The target was proteasome assembly chaperone 4 from Thripinae.

Target sequence: MEIATIEYCEPKIFSHGFQLKACDQAFIIKTLKLEKGLFLWIGSTSQPVLEDLALSMGTPYGKDPLQTKLLGDVLNMTSMNLASRLSKKLDKPVYVSFNLDCDKMSLPVIEAGIVEELKKFPHLF

Starting minibinder: MRRRRSAIRAELLFLFMLLLEALFRRAERSFERKMRRFRQNPDDLDDDERREIEEELYVEFHGEYARELRRALRRIKRRFRRR

Here is the predicted structure of the unmutated complex.
């Protein structure tokens, strides 16, 4: 197993990685803890792509968040909605890259799973 | 053919994430530097002053932070599209 010398396995880059199941579909979540913010990649190992990306953050001067789509179809609001909800909950900037088609019913389950992981390991977020 | 493409994309995703980490950290520092001039206590401001700061933050966010991120992301994606 020679490839192990490259150290893909151990994460100077990713602060955390975990898996969730929703509606018989597996979702891989990888996180990067930044100086002020958090980045979440959500996808699958069979098609590891980065095609959708949104950013949301709050300000102390108003109630509305600053948010924008950075990659992907502007009509796909999945990454934006998750970034907005997580940014508000964590009180920090959140980037979300959601890269799988999913049933509308899967999103609340995925968010709840992310929140549960946050409660278990808050220092990794 | 499909399997080969998937395996290549996994390796490219890792390299992509390395570039994204560097990009995000640099963008955060740049935005934080600009945000220093807005370090006023919200409680010391009236509604008009808060609205003015929100408008300036909106302009800085979309004109600097978001635009630079999009430009850099497009450049990175082009590099990995040429396999």

All structures were predicted, and every effect on binding was judged from those models rather than measured.

Step 1, M17V+F24Y+E28I+L57M, was predicted to destabilize the complex severely relative to the starting design, the initial baseline. No reliable binding mode emerged. In the binder's first helix, M17 had rested on target F14, L32 and F39, F24 on target L34, F39 and Y95, and E28 had hydrogen-bonded to the backbone of target E35 and G37. Isoleucine cannot make those side-chain bonds, though any of the mutations could have contributed.

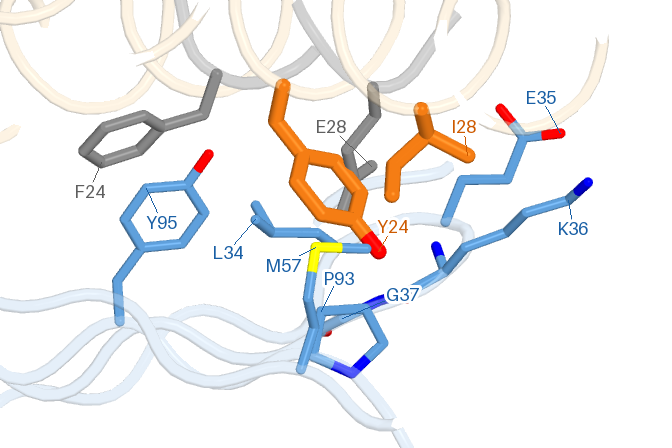
F24Y and E28I near target L34, E35, K36, G37 and Y95, with old side chains in gray, new ones in orange and target residues in blue. Throughout, dashed lines are the polar contacts of just the one model drawn; the text goes by what most predictions agree on, which may be fewer bonds.

In step 2, R25Y+R39Q+F61S+L73F, predicted affinity fell sharply, and the binder could not be placed with confidence. In its second helix, F61 had covered target L55, M57 and L66 through T68, while L73 had fitted against target L53, L70 and L71. Serine would leave the first patch bare, and phenylalanine might crowd the second. Binder R25's hydrogen bond to the target K33 backbone was also at stake.

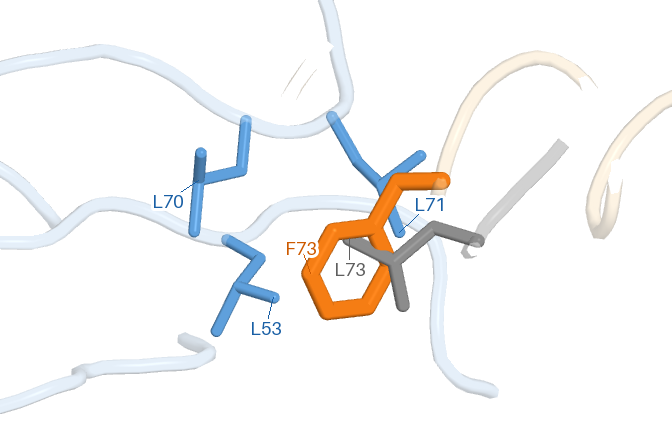
L73F beside target L53, L70 and L71.

Step 3, E28Q+R50Y, gave a much poorer predicted binder. Binder E28 had packed against target L34 and K36 and bonded to the backbone of that loop, whereas glutamine only grazed it. Binder position 50 made marginal contact with target Y61 before and after. This pointed toward position 28, where a charged carboxylate may accept backbone hydrogen bonds better than a neutral amide, although the mutations were not separated.

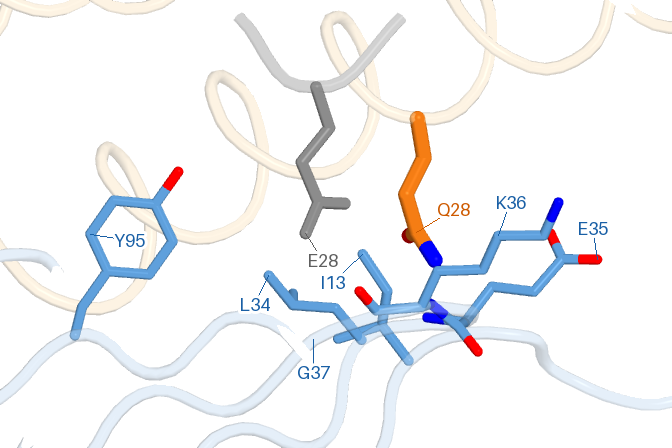
E28Q at the target loop from L34 to G37.

Step 4, F16V+M17I, left predicted affinity essentially unchanged, and the baseline was kept. Valine barely reached target L50, on which binder F16 had packed. Isoleucine retained target L32 but gave up target F14 and F39, and the salt bridge from binder E32 to target K36 disappeared. Smaller hydrophobic residues were evidently tolerated here, despite the thinner packing.

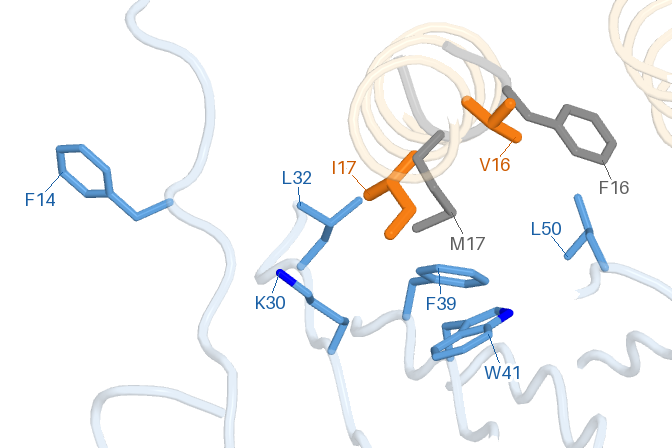
M17I and F16V with target F14, L32, F39, W41 and L50.

Step 5, L13I+E28D+E32W+R70L, was predicted to destabilize the complex strongly and left no dependable pose. Binder L13 had lain against target W41 and P48, and the other mutations all altered polar contacts. Aspartate shortened the reach of binder E28, tryptophan could not form a salt bridge with target K36, and leucine could not replace binder R70's hydrogen bonds to target T68 and the K69 backbone. Their separate costs remained unknown.

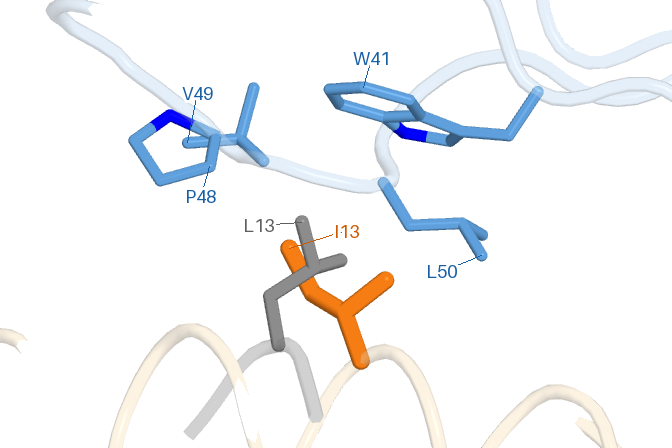
L13I next to target W41, P48, V49 and L50.

In step 6, Y58R+K77R, predicted affinity rose, and this design became the baseline. Both positions lay in the binder's second helix. R58 kept the tyrosine's packing on target L66 and added a hydrogen bond to the target P65 backbone. R77 settled against target L50 and L71, where lysine had only brushed target L50 and E51. Arginine's long side chain can both pack and donate hydrogen bonds, which may have outweighed losses elsewhere, including binder E54's bond to the target G62 backbone.

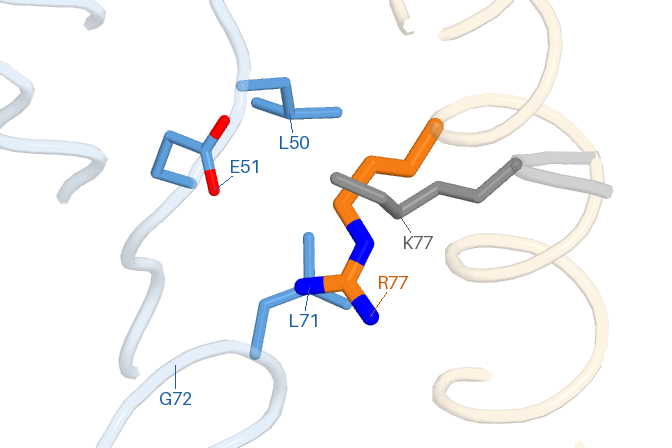
K77R among target L50, E51, L71 and G72.

Step 7, F24E+F61Y, was a far poorer predicted binder than the new baseline, with no credible placement on the target. Glutamate put a charge where binder F24 had met target L34, F39 and Y95. Tyrosine added a hydroxyl to the ring that had covered target L55, M57 and L66. Burying polar groups against these largely nonpolar surfaces was a plausible cost at either site.

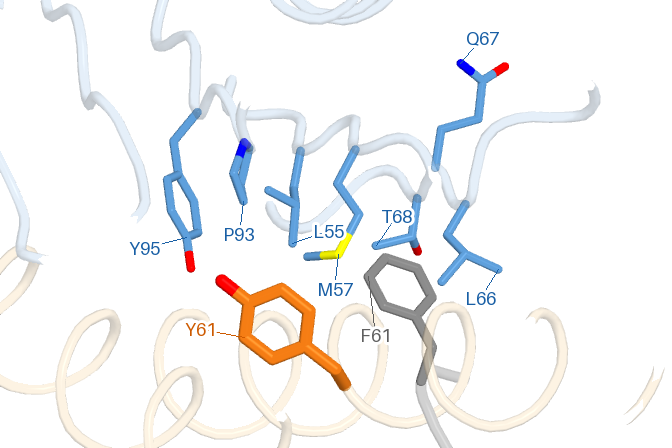
F61Y, superimposed on the earlier design's pose, with target L55, M57, L66, Q67 and T68.

Step 8, R9E+R58F, was predicted neither to stabilize nor to destabilize the complex appreciably, and was not adopted. Binder E9 still packed on target S46 and P48 but lacked arginine's hydrogen bond to the S46 backbone. Binder F58 lost the bond to target P65 and scarcely met target L66, while binder E54 regained its bond to target G62. Neither arginine therefore seemed indispensable.

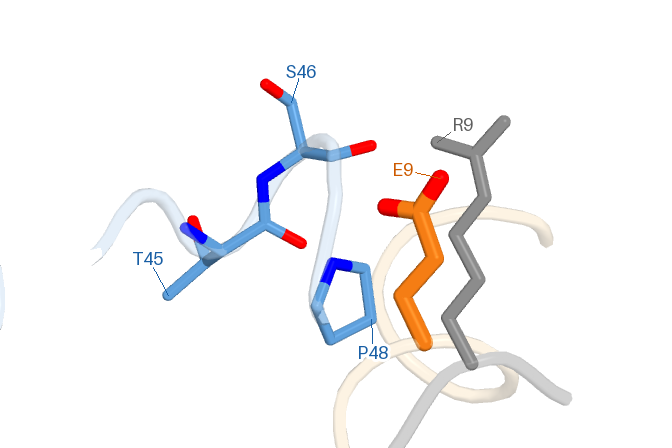
R9E near target T45, S46 and P48.

With step 9, L20E+R50Y, predicted affinity dropped steeply and the pose became uncertain. Binder L20, in the first helix, had packed on target F39 and L50, hydrophobic neighbors that offer a carboxylate no compensation. Binder R50 had been peripheral to target Y61, making L20E the likelier cause, though R50Y had also been present in step 3.

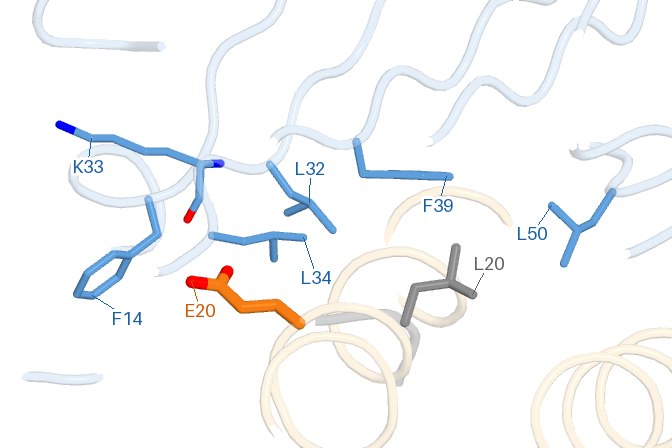
L20E, overlaid on the earlier design's pose, with target F14, L32, L34, F39 and L50.

Step 10, F14L+E21Q+E28H+L57Q, yielded a much poorer predicted binder without a well-defined pose. Binder E28 had been bonded to the backbone of target E35, K36 and G37, an arrangement that histidine would struggle to reproduce. Binder E21 had touched target L32, and binder L57 had packed on target T59 and Y61, so those mutations may also have mattered. Binder F14 had no persistent contact in this baseline.

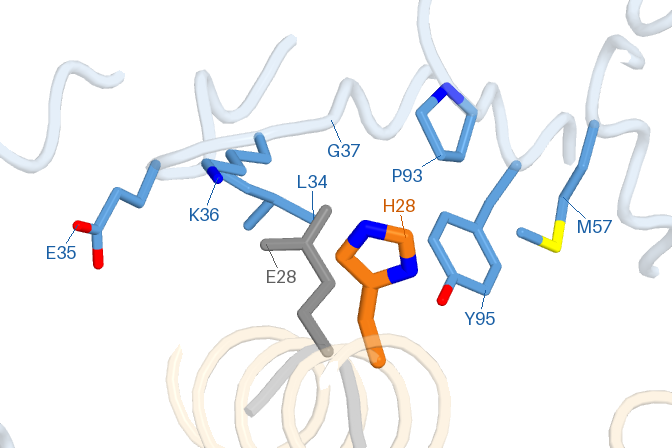
E28H beside target L34, E35, K36 and G37.

Step 11, L20S+F24L+Y65H+F80Y, was predicted to destabilize the complex greatly, and no convincing binding mode remained. Binder L20 and F24, one helical turn apart, had shared target F39, and shrinking both probably left that surface poorly covered. Histidine at binder position 65 might also have been too short to keep the tyrosine's hydrogen bond to target Y95. Binder F80 had made no lasting contact.

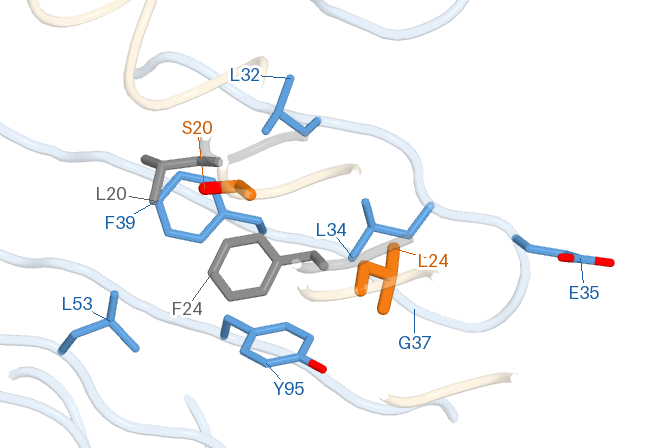
F24L and L20S, placed on the earlier design's pose, with target L32, L34, F39, L53 and Y95.

Predicted affinity fell heavily in step 12, F24H+P42D+I53H+R82V, and the binder's position was unresolved. Histidine offered a smaller, more polar ring than binder F24 to target L34, F39 and Y95. Binder P42, in the loop between the helices, had packed on target P60 and Y61, and binder I53 had also met that tyrosine. Two separate patches thus received more polar partners, while binder R82 had lain outside the interface.

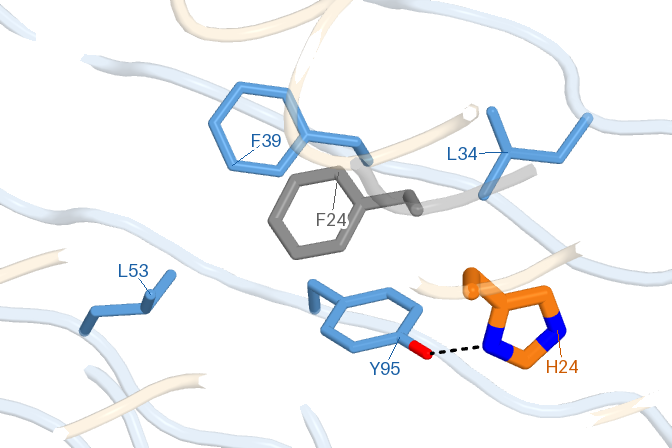
F24H against target L34, F39, L53 and Y95.

Step 13, P42I+I53L+R70Y+R77F, produced a far poorer predicted binder that could not be positioned reliably. Binder R70 had bonded to target T68 and K69 while lying along target L70, and binder R77 had packed on target L50 and L71. Rigid aromatic rings may have been unable to follow the paths of these flexible side chains. The other mutations kept nonpolar residues near target Y61 but changed their shapes.

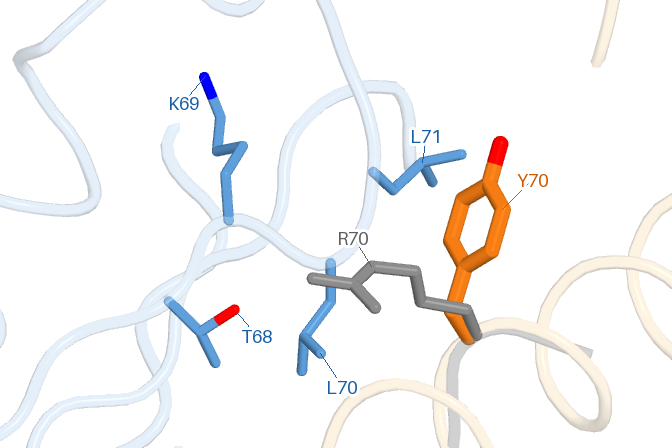
R70Y along target T68, K69, L70 and L71.

Step 14, L20I+E32N, was predicted to destabilize the complex. Binder N32 still packed on target K36, as glutamate had, but binder I20 lost leucine's steady contacts with target F39 and L50. Packing on target S46 and T59 also lapsed, while binder Y65 regained target L55. Because isoleucine is just as hydrophobic as leucine, the result suggested that shape mattered at position 20, although the lost charge at position 32 could have contributed.

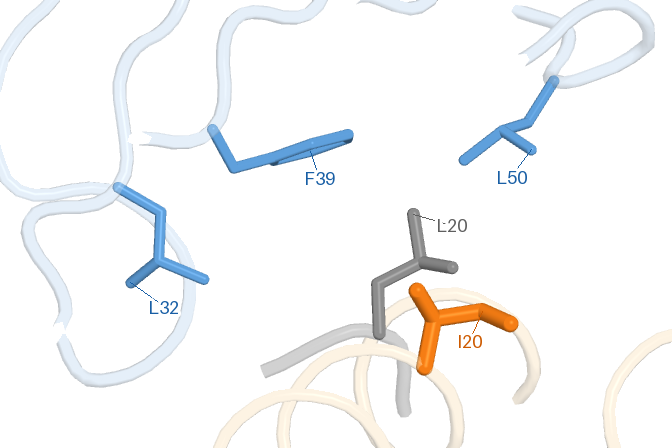
L20I with target L32, F39 and L50.

In step 15, L20Y+E28A+L45A+R50E, predicted affinity fell by a wide margin, with no trustworthy pose. Tyrosine may have been too bulky and polar for the space binder L20 had occupied by target F39 and L50. The alanines removed binder E28's means of bonding to the target loop and trimmed binder L45, which had packed on target Y61. The loss could not be assigned to one mutation.

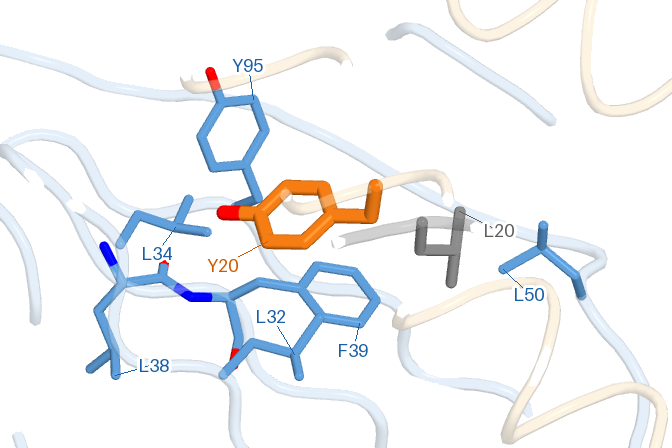
L20Y, mapped onto the earlier design's pose, with target L32, L34, F39, L50 and Y95.

Step 16, R9F+D44G+E55H+H62F, was predicted to stabilize the complex and became the baseline. Binder H62 had only skimmed target Q67 and T68, whereas F62 packed across target L55, M57, L66, Q67 and T68, the strand surface that binder F61 had originally covered. Binder F9 kept target S46 but lost the hydrogen bond to it and the contact with target P48, which binder F16 picked up. Binder positions 44 and 55 made no steady contact before or after. The new nonpolar packing of F62 was the most plausible source of the gain, though it was not tested alone.

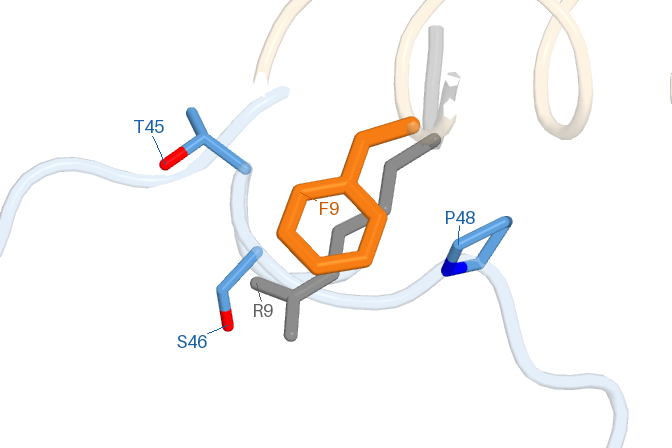
R9F near target T45, S46 and P48.

Step 17, E21Y+F31Y+L57Y+R81F, was a much poorer predicted binder than that baseline, and its pose shifted. Binder position 21 left target L32 to pack on target L34 and hydrogen-bond to target E35. Binder Y31 lost the phenylalanine's contact with target M57, binder Y57 stayed on target L66, and position 81 remained off the interface. The new contacts apparently did not compensate for the displacement, which also separated binder F16 from target P48 and binder M17 from target K30.

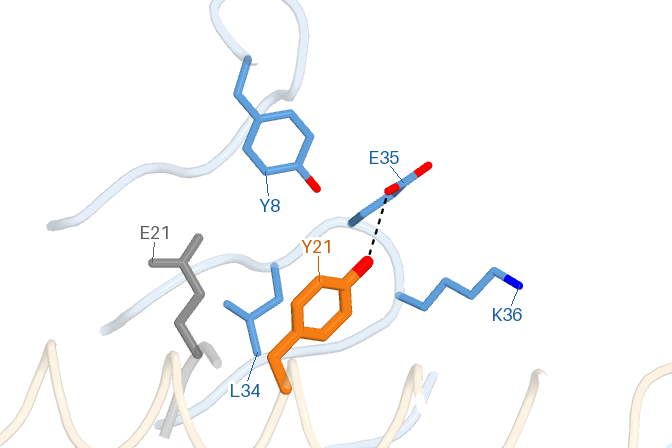
E21Y with target Y8, L34, E35 and K36, the old binder superimposed on the new pose.

Step 18, R58E+Y65G, lowered predicted affinity drastically and also moved the binder. Binder E58 still packed on target L66 but could not donate arginine's hydrogen bonds to the backbone of target D64 and P65. Glycine erased binder Y65's packing on target L55 and its bond to target Y95, and may have loosened the helix. Since R58F had been tolerated in step 8, Y65G was the stronger suspect, though a negative charge near target D64 could also have been costly.

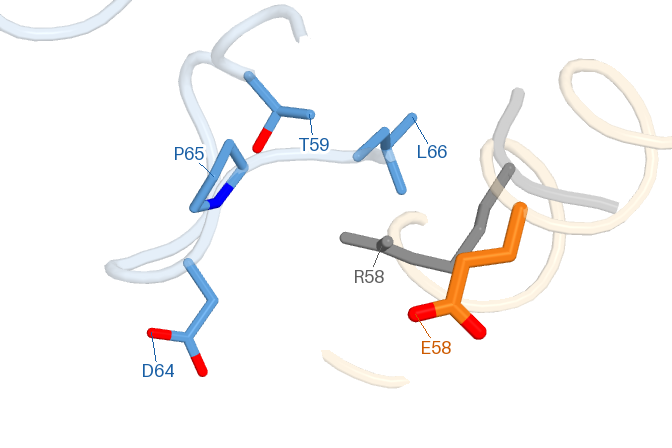
R58E beside target T59, D64, P65 and L66.

Step 19, M1H+F16A, gave a poorer predicted binder. Binder position 1 had no stable contact in either form, whereas F16 had packed on target P48, V49 and L50, and alanine held none of them. The missing ring was the likely cause. Valine had been tolerated in step 4, but it retained more bulk, and F16 had then packed only on target L50.

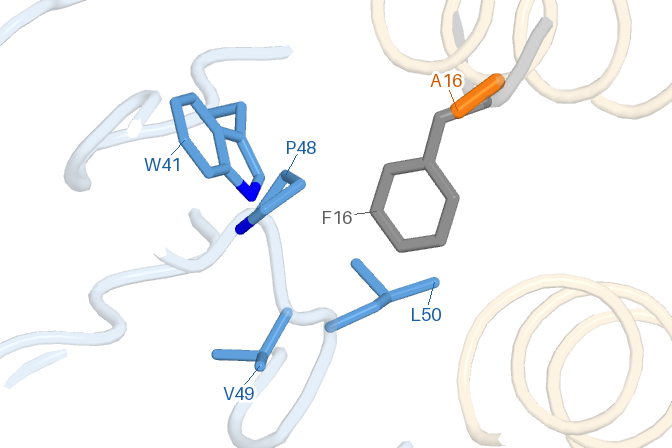
F16A facing target W41, P48, V49 and L50.

The best design overall was that of step 16, a better predicted binder than the starting design, with a confidently modelled interface. It carried Y58R+K77R from step 6 together with R9F+D44G+E55H+H62F.

Final sequence: MRRRRSAIFAELLFLFMLLLEALFRRAERSFERKMRRFRQNPDGLDDDERREIEHELRVEFFGEYARELRRALRRIRRRFRRR

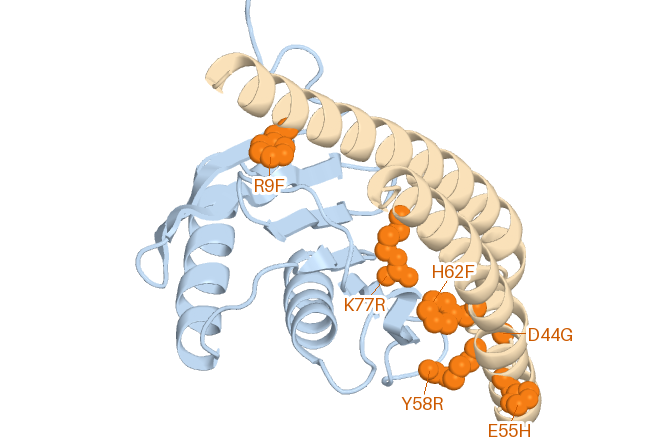
The whole final complex, with the target in pale blue, the binder in pale orange and side chains that differ from the start as orange spheres.

The predictions favored well-fitted hydrophobic side chains along both binder helices. In the first, these were L13 on target W41 and P48, a sizeable nonpolar residue at position 16 on target P48 through L50, L20 on target F39, and F24 on target L34, F39 and Y95. In the second, they were F62 on the target strands around L55, M57 and L66, and L73 on target L53, L70 and L71. Binder P42, L45 and I53 supplied nonpolar packing around target Y61.

The favored polar contacts were binder E28 to the backbone of target E35 through G37, binder Y65 to target Y95, and binder R70 to target T68 and K69. Arginine suited binder positions 58 and 77, although position 58, like positions 9 and 17, allowed some variation. The predictions argued against replacing binder L20, F24, E28 or Y65, even conservatively, against stripping position 16 to alanine, and against adding polar groups to the hydrophobic patches. Because mutations were always made in combination, these preferences for individual positions remained inferences.